The starting design was a 66-residue minibinder directed at an NADPH-dependent FMN reductase from Propionibacterium. All structures and effects described here were computed rather than measured.

Target: MKIGVVRGSIREGRAGESISRWVLDQARVHGGADFELIDLRFFDLPLFADARLPIATGKRYDNPVVQAWSNAIDNCDGFIIVTPEYNRSVPGAMKNAVDHLADEWVGKPVALIGYGADGAVRAIEHWRQIFSTFEARVISAQLSIDLFSGMDEHGFAPDRCREGELNCLLDALIDTAEVIPVRHRKWRIGHTHGRCSPAARQLGATSAAAEPTRKLTGCRS

Starting design: SHGLVGNGLTDEEVKAKVRKMTDDEISAVIKELYRQLAAGKDTPAQAKEKRNVIQILMEEYMDPRL

Predicted complex (target, then binder):
């Protein structure tokens, strides 16, 4: 099982880099999946302007830059999105990257780690709404990193509370990724009830809000 | 690809070569390896090697230098 740690900003700065590095390093120590860093800066994606909607492309794109992005995302079984908040919303570059694709996201588990002056809580909620269009399984566990309490001269400097929060998030993400929901009451050989279509390769759950997991707790020890 | 792929190098040998590269060279190789993976002509073993080298390159790119 492969989980992509996606750095969801192209803006230079120690916060996004150091948080993504911390997430990757801690996830590898935690184990339970193969974790791969995916940094949006290495794809040079154009603004989305394709005549065809991504859902109609069958993961085939004329632009080789977009095809490279598609292949990197499609290779993952799930994601951890490390995201800033720009102007009370998601960063434009990451929204553009998401907009280039469709089937590559469908039915996959997603965890959100926000950072910023207020921990990017609004960007996180906007990402939940955005990813719902793909029936992505956005888990309720999240991290909201206030940059005033966690940075030093070398970048992000998490305390043990953050370590515990991340471990809980990783457990929930891996558990979610190991469950592939069957979206249809499906039609068996010899049955003719219900107009269920066969699901795509992966089916989305109902939203992550369907699990009211408030294990906000990494700082209790 | 600066000889990082297809030469039977260990991870430590790849890291040693990458430490000698500039940030611009690292970025260019990452982008080229992603493009090669997207072409879909790799065996599973070749694709795994290229993804491993991309990860080494990205981690070197992200390391702050003194």
């Amino acid at each position: 099982m492969k989980i992509g740690v996606v750095r969801g900003s192209i803006r230079e700065g120690r916060a996004g880099e150091s948080i993504s590095r911390w997430v990757l390093d801690q996830a590898r120590v935690h184990g339970g999946a193969d974790f791969e860093l995916i940094d949006l800066r290495f794809f040079d994606l154009p603004l989305f302007a394709d005549a065809r909607l991504p859902i109609a492309t069958g993961k085939r794109y004329d632009n080789p830059v977009v095809q490279a992005w598609s292949n990197a995302i499609d290779n993952c079984d799930g994601f951890i999105i490390v995201t800033p908040e720009y102007n009370r919303s998601v960063p434009g570059a990451m929204k553009n990257a998401v907009d280039h694709l469709a089937d590559e996201w469908v039915g996959k588990p997603v965890a959100l780690i926000g950072y910023g002056a207020d921990g990017a809580v609004r960007a996180i909620e906007h990402w939940r709404q955005i990813f719902s269009t793909f029936e992505a399984r956005v888990i309720s566990a999240q991290l909201s990193i206030d940059l005033f309490s966690g940075m030093d001269e070398h970048g992000f400097a998490p305390d043990r509370c953050r370590e515990g929060e991340l471990n809980c998030l990783l457990d929930a993400l891996i558990d979610t990724a190991e469950v592939i929901p069957v979206r249809h009451r499906k039609w068996r050989i010899g049955h003719t009830h219900g107009r269920c279509s066969p699901a795509a390769r992966q089916l989305g759950a109902t939203s992550a809000a369907a699990e009211p997991t408030r294990k906000l707790t990494g700082c209790r020890s | 690809s600066h000889g990082l792929v297809g030469n039977g190098l260990t991870d430590e040998e790849v890291k040693a070569k990458v430490r000698k590269m500039t940030d611009d060279e690292i970025s260019a190789v990452i982008k080229e390896l992603y493009r090669q993976l997207a072409a879909g002509k790799d065996t599973p073993a070749q694709a795994k090697e290229k993804r491993n080298v991309i990860q080494i390159l990205m981690e070197e790119y992200m390391d702050p230098r003194l």

The binder rested on the target through its second and third helices. Its Ser27, Ile30, Lys31, Met58 and Tyr61 surrounded Phe42 in a target loop, while its Tyr34 lay against target Phe43. Helix 3 also crossed the target strand carrying Leu37. Binder Lys31, Glu59 and Asp63 formed salt bridges with target Asp44, Arg28 and Arg21, respectively.

## Candidate 1: I30L + R51L

Predicted binding dropped sharply with I30L + R51L. In the starting design, Ile30 had packed against target Phe42, and Arg51 had lain against target Asn75, near the like-charged Lys2. The variant could not be placed reliably on the target, so no new contacts could explain the loss. The starting design remained the incumbent.

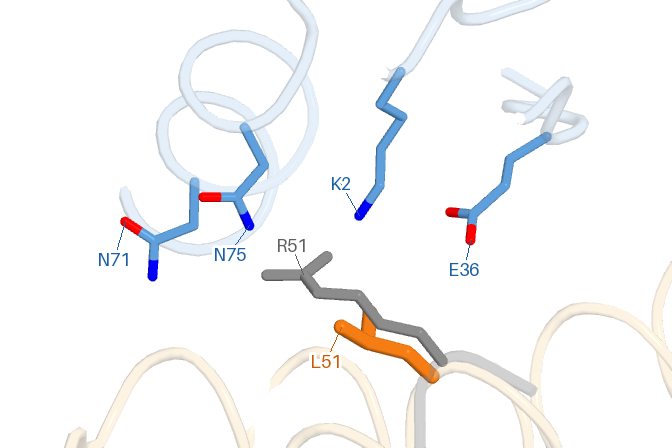
R51L near target Lys2, Glu36, Asn71 and Asn75, with the old side chain in gray, the new one in orange and target residues in blue. Here and below, any dashes link polar atoms that lie close in one sampled model; a bond that most other predictions lack is treated as absent in the text.

## Candidate 2: Q36E + M58Q

With Q36E + M58Q, modelled binding improved. Binder position 36 made no lasting contact before or after. In helix 3, Gln58 kept the methionine's packing on target Leu37 and Phe42 and added hydrogen bonds to the backbone of Leu37 and Asp39. An amide suits an exposed strand edge, making M58Q the likelier contributor. Both substitutions were carried forward.

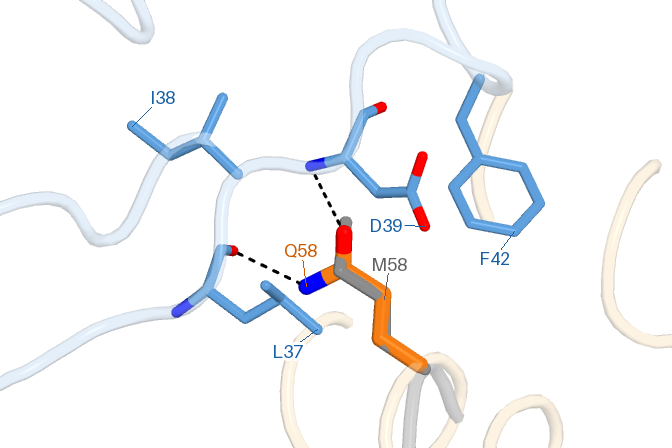
M58Q beside target Leu37, Ile38, Asp39 and Phe42.

## Candidate 3: R35L + E59L

R35L + E59L was predicted to bind more strongly than the incumbent. Arg35 in helix 2 had only grazed target Ala68, whereas leucine packed on target Pro64 and Val65. In helix 3, Leu59 gave up the salt bridge to target Arg28 but lay against Leu24 and Arg21. Added nonpolar contact plausibly outweighed the lost ion pair. This candidate became the incumbent.

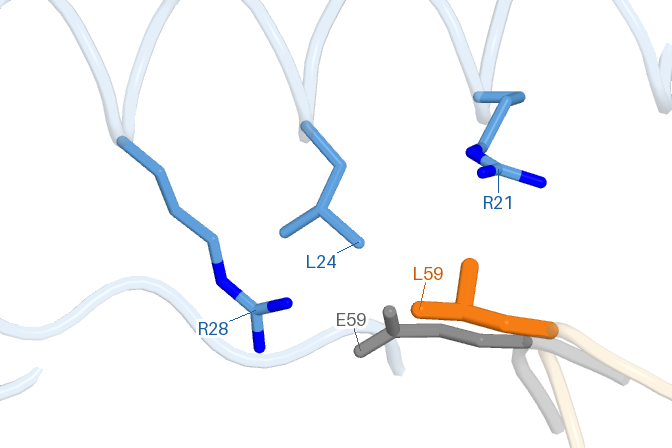
E59L among target Arg21, Leu24 and Arg28.

## Candidate 4: I30L + Y61E

Expected affinity fell with I30L + Y61E, and the pair was dropped. Leu30 still touched target Phe42. Glu61 exchanged the tyrosine's packing on target Arg41 and Phe42 for a salt bridge with Arg41, but also sat near the acidic Glu17. Repulsion there may have contributed, as may I30L, which had now appeared in two losing candidates.

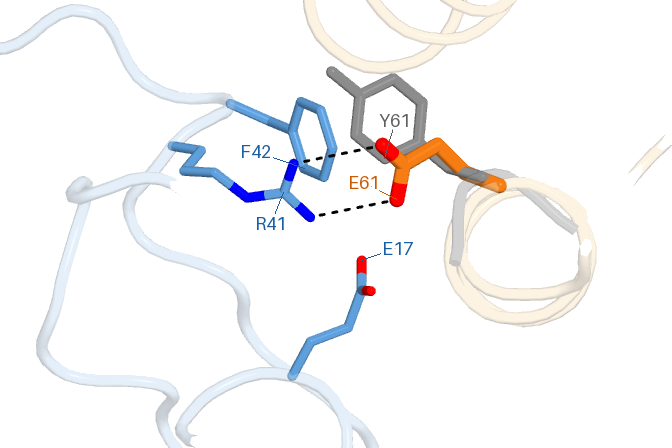
Y61E near target Glu17, Arg41 and Phe42.

## Candidate 5: K17R + D42S

The K17R + D42S variant showed essentially unchanged predicted binding. Binder positions 17, in helix 1, and 42, in a loop, had no persistent target contact with either side chain. The incumbent was kept.

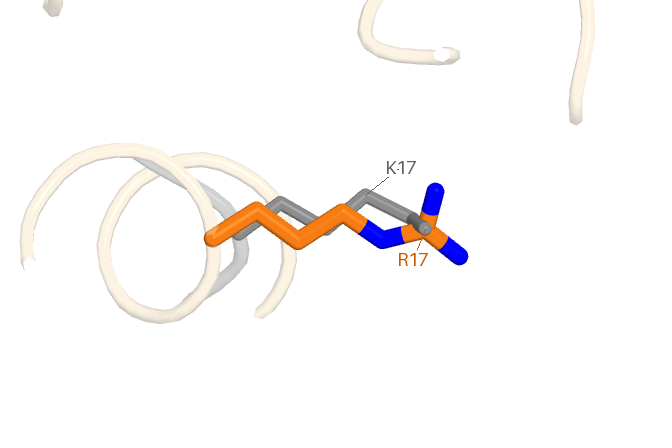
K17R, with no target residue close enough to be drawn.

## Candidate 6: Y61G + R65F

The modelled complex suggested that Y61G + R65F left binding about the same, so neither was adopted. Glycine removed the packing on target Arg41 and Phe42, while binder position 65 stayed clear of the target. Binder Tyr34 gained contact with Phe42, perhaps compensating, although Gln58 and Met62 lost some contacts. The ring at position 61 thus seemed dispensable, and its removal alone probably did not explain candidate 4.

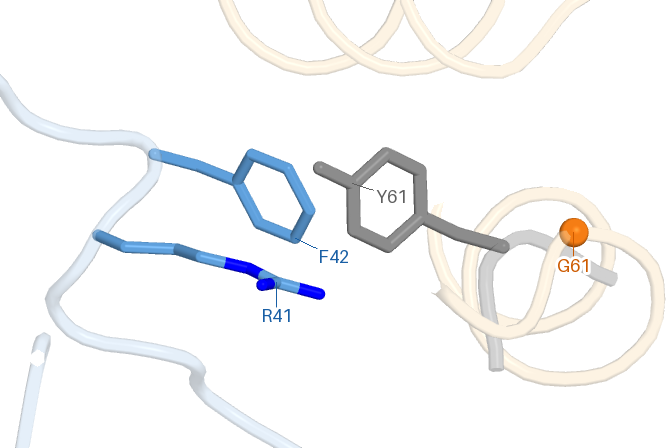
Y61G beside target Arg41 and Phe42.

## Candidate 7: R51Q + Q58E

Binding declined in the prediction for R51Q + Q58E. Gln51 only brushed target Lys2 and Asn75, so easing the like-charge contact brought no evident benefit. Glu58 still packed on target Leu37 and Phe42 but lost both backbone hydrogen bonds. A carboxylate cannot donate such bonds as an amide can, and it may have been unwelcome beside target Asp39. The incumbent stood.

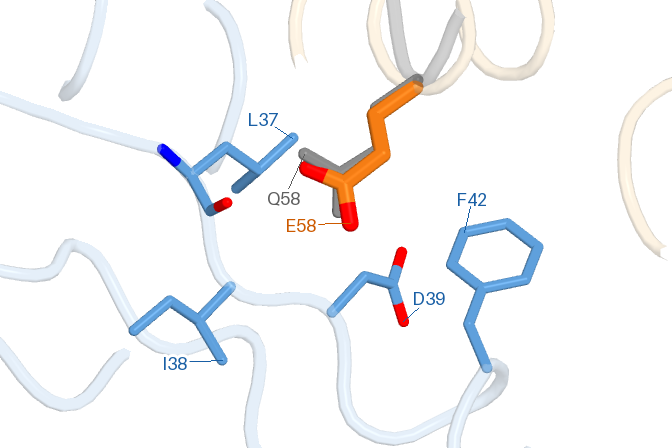
Q58E beside target Leu37, Ile38, Asp39 and Phe42.

## Candidate 8: L35Y + Y61F

With L35Y + Y61F, computed binding held steady. Tyr35 covered target Pro64 and Val65 and also reached Ala68. Phe61 reproduced the packing on target Arg41 and Phe42, suggesting that the tyrosine hydroxyl added little. Binder Lys31 lost its packing on target Asp44. Neither substitution was retained.

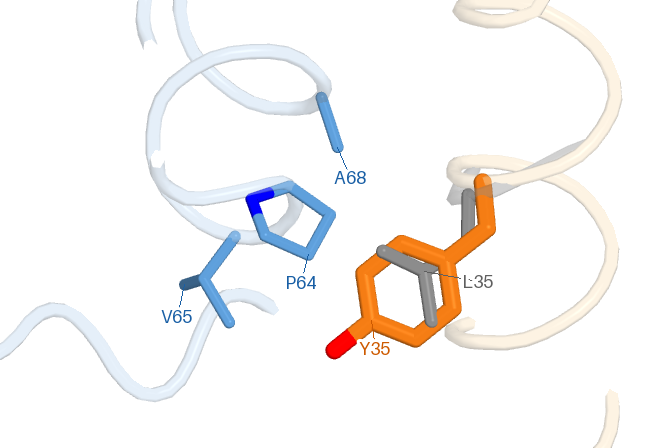
L35Y against target Pro64, Val65 and Ala68.

## Candidate 9: A38N + R51A

A38N + R51A was a weaker predicted binder and was set aside. Asn38, in helix 2, kept the packing on target Gln67 and Ala68 and added hydrogen bonds to Asn71 and the backbone of Pro64 and Ala68. Ala51 lost target Asn75 and made only slight contact with target Glu36. Every replacement of Arg51 so far had accompanied a loss, which pointed to that position, although none was tested alone.

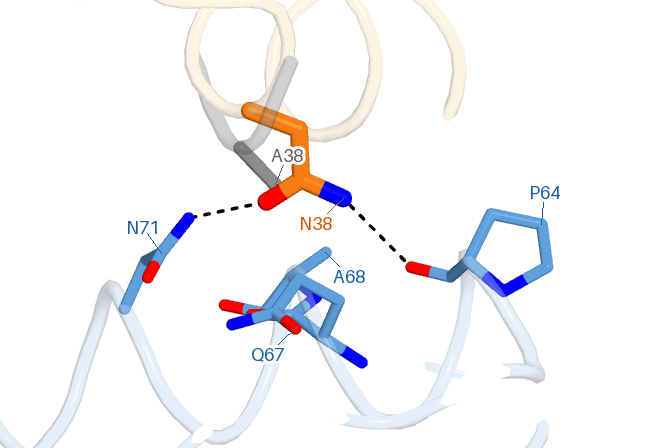
A38N among target Pro64, Gln67, Ala68 and Asn71.

## Candidate 10: L35Y + A38G

Expected affinity was level for L35Y + A38G, leaving the incumbent in place. Tyr35 packed only on target Pro64, and Gly38 barely met the helix bearing target Gln67 and Ala68. Binder Tyr34 picked up target Phe42 and Ala68, possibly offsetting this, while binder Ser27 lost Phe42 and Gln55 lost a hydrogen bond to target Arg28.

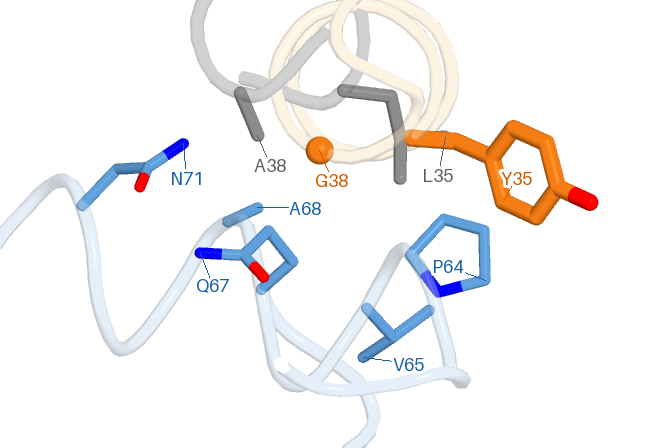
A38G and L35Y near target Pro64, Val65, Gln67, Ala68 and Asn71.

## Candidate 11: Y34I + Q55N

The Y34I + Q55N variant showed much poorer modelled binding and was discarded. Tyr34 had spanned target Phe43 and Ala72; isoleucine touched Phe42 and Phe43 but missed Ala72. In helix 3, Asn55 kept the hydrogen bond to the backbone of target Leu37, yet lost the packing on that residue and the bond to target Arg28. Reduced reach at either position could have been responsible.

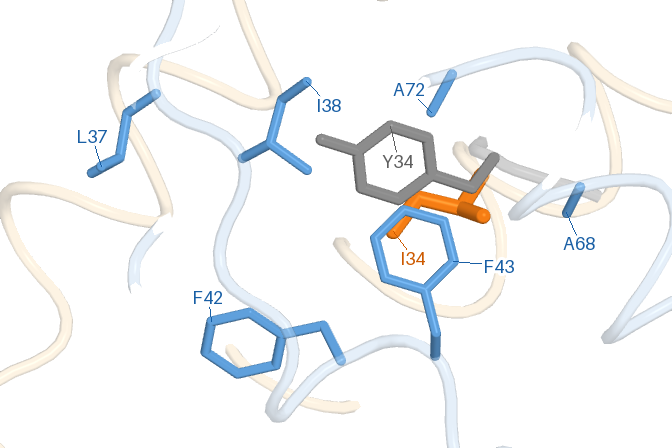
Y34I among target Leu37, Phe42, Phe43, Ala68 and Ala72.

## Candidate 12: K31M + L37Y

Modelling indicated that K31M + L37Y loosened binding greatly, and the pair was rejected. The binder shifted on the target. Met31 lay against target Val65 and Ala68, abandoning the lysine's packing on Phe42 and salt bridge with Asp44. Binder position 37, which had only skimmed target Asn71, now hydrogen-bonded to target Lys2 and Asn75, while binder Leu35 and Ala38 lost packing. The missing charge or the added bulk may have displaced helix 2.

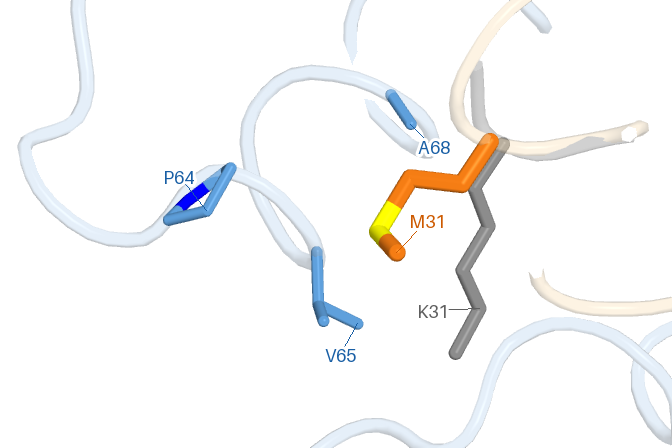
K31M near target Pro64, Val65 and Ala68, with the old binder laid onto the new pose.

## Candidate 13: Y34H + Q55M

Predicted binding went down with Y34H + Q55M, so the incumbent stayed. His34 retained target Phe43 but not Ala72. Met55 packed on target Leu24, Arg28, Glu36 and Leu37, but made neither of the glutamine's hydrogen bonds. As in candidate 11, a shorter residue at 34 coincided with fewer polar contacts at 55, and the two effects could not be separated.

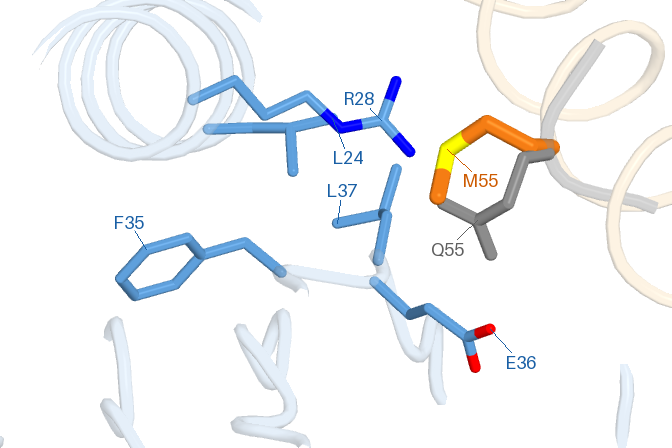
Q55M among target Leu24, Arg28, Phe35, Glu36 and Leu37.

## Candidate 14: H2F + P64R

With H2F + P64R, computed binding improved. Neither binder position contacted the target consistently, before or after. However, binder Arg65 now formed a salt bridge with target Glu12, and binder Met62 gained target Ser20. Proline disrupts helices, so its removal may have let the end of helix 3 settle against the target. Both substitutions entered the incumbent.

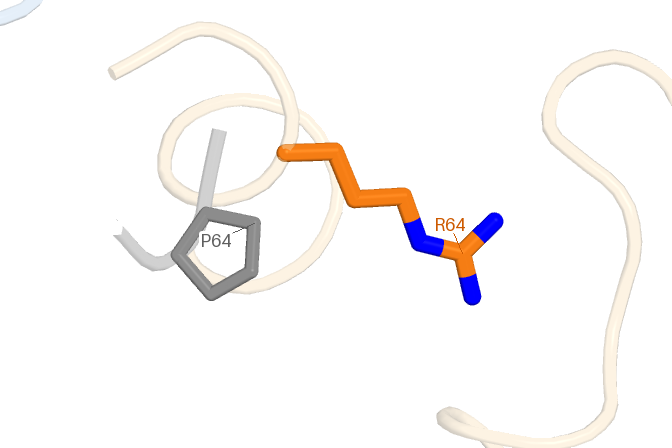
P64R, with the old binder laid onto the new pose and no target residue close enough to be drawn.

## Candidate 15: Q55R + R65H

Q55R + R65H was predicted to bind more weakly and was not kept. Arg55 lost the glutamine's hydrogen bonds and packing and brought a positive charge near target Arg28. His65 still touched target Glu17 but gave up the salt bridge with Glu12, and binder Leu59 lost target Leu24. Either substitution could have accounted for the decline.

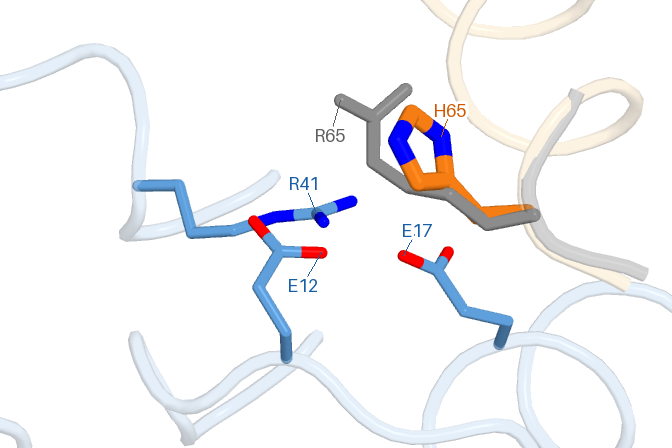
R65H near target Glu12, Glu17 and Arg41.

## The resulting design

Candidate 14 was the best overall, carrying H2F + R35L + Q36E + M58Q + E59L + P64R. Its interface was modelled with confidence, and its predicted binding was far better than that of the starting design.

Final design: SFGLVGNGLTDEEVKAKVRKMTDDEISAVIKELYLELAAGKDTPAQAKEKRNVIQILQLEYMDRRL

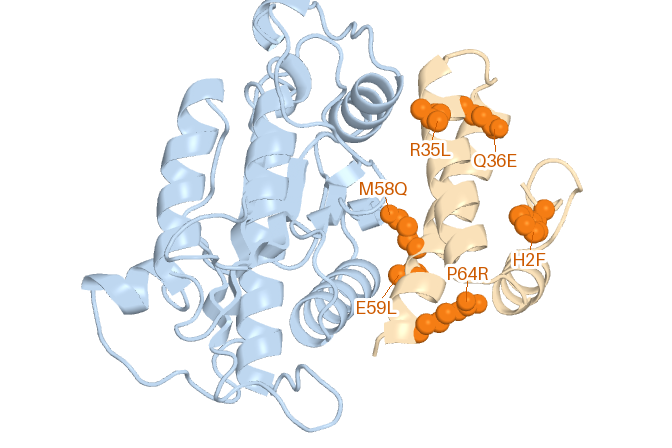
The final complex, with the target in pale blue, the binder in pale orange and side chains that differ from the start as orange spheres.

## What the predictions favored

Substitutions were always paired, so these preferences remain inferences. The predictions favored enclosing target Phe42 and Phe43 with binder Ile30, Lys31, Tyr34 and Gln58, with the lysine also pairing with target Asp44 and the tyrosine long enough to reach Ala72. Along the target strand at Leu37, they favored glutamines at binder positions 55 and 58, able both to pack and to hydrogen-bond to the backbone.

Nonpolar packing suited the flanks: leucine or tyrosine at binder position 35 against target Pro64, and Leu59 and Met62 against the target helix bearing Arg21. The end of helix 3 did best without proline at 64, with binder Asp63 and Arg65 meeting target Arg21 and Glu12. Binder position 38 tolerated glycine, and position 61 glycine or phenylalanine.

Changes to avoid, on these predictions, were glutamate at binder position 58 or 61, leucine at 30, shorter side chains at 34, and loss of Lys31 together with added bulk at 37. Every replacement of Gln55 or Arg51 also accompanied weaker predicted binding, even though Arg51 lay near the like-charged target Lys2.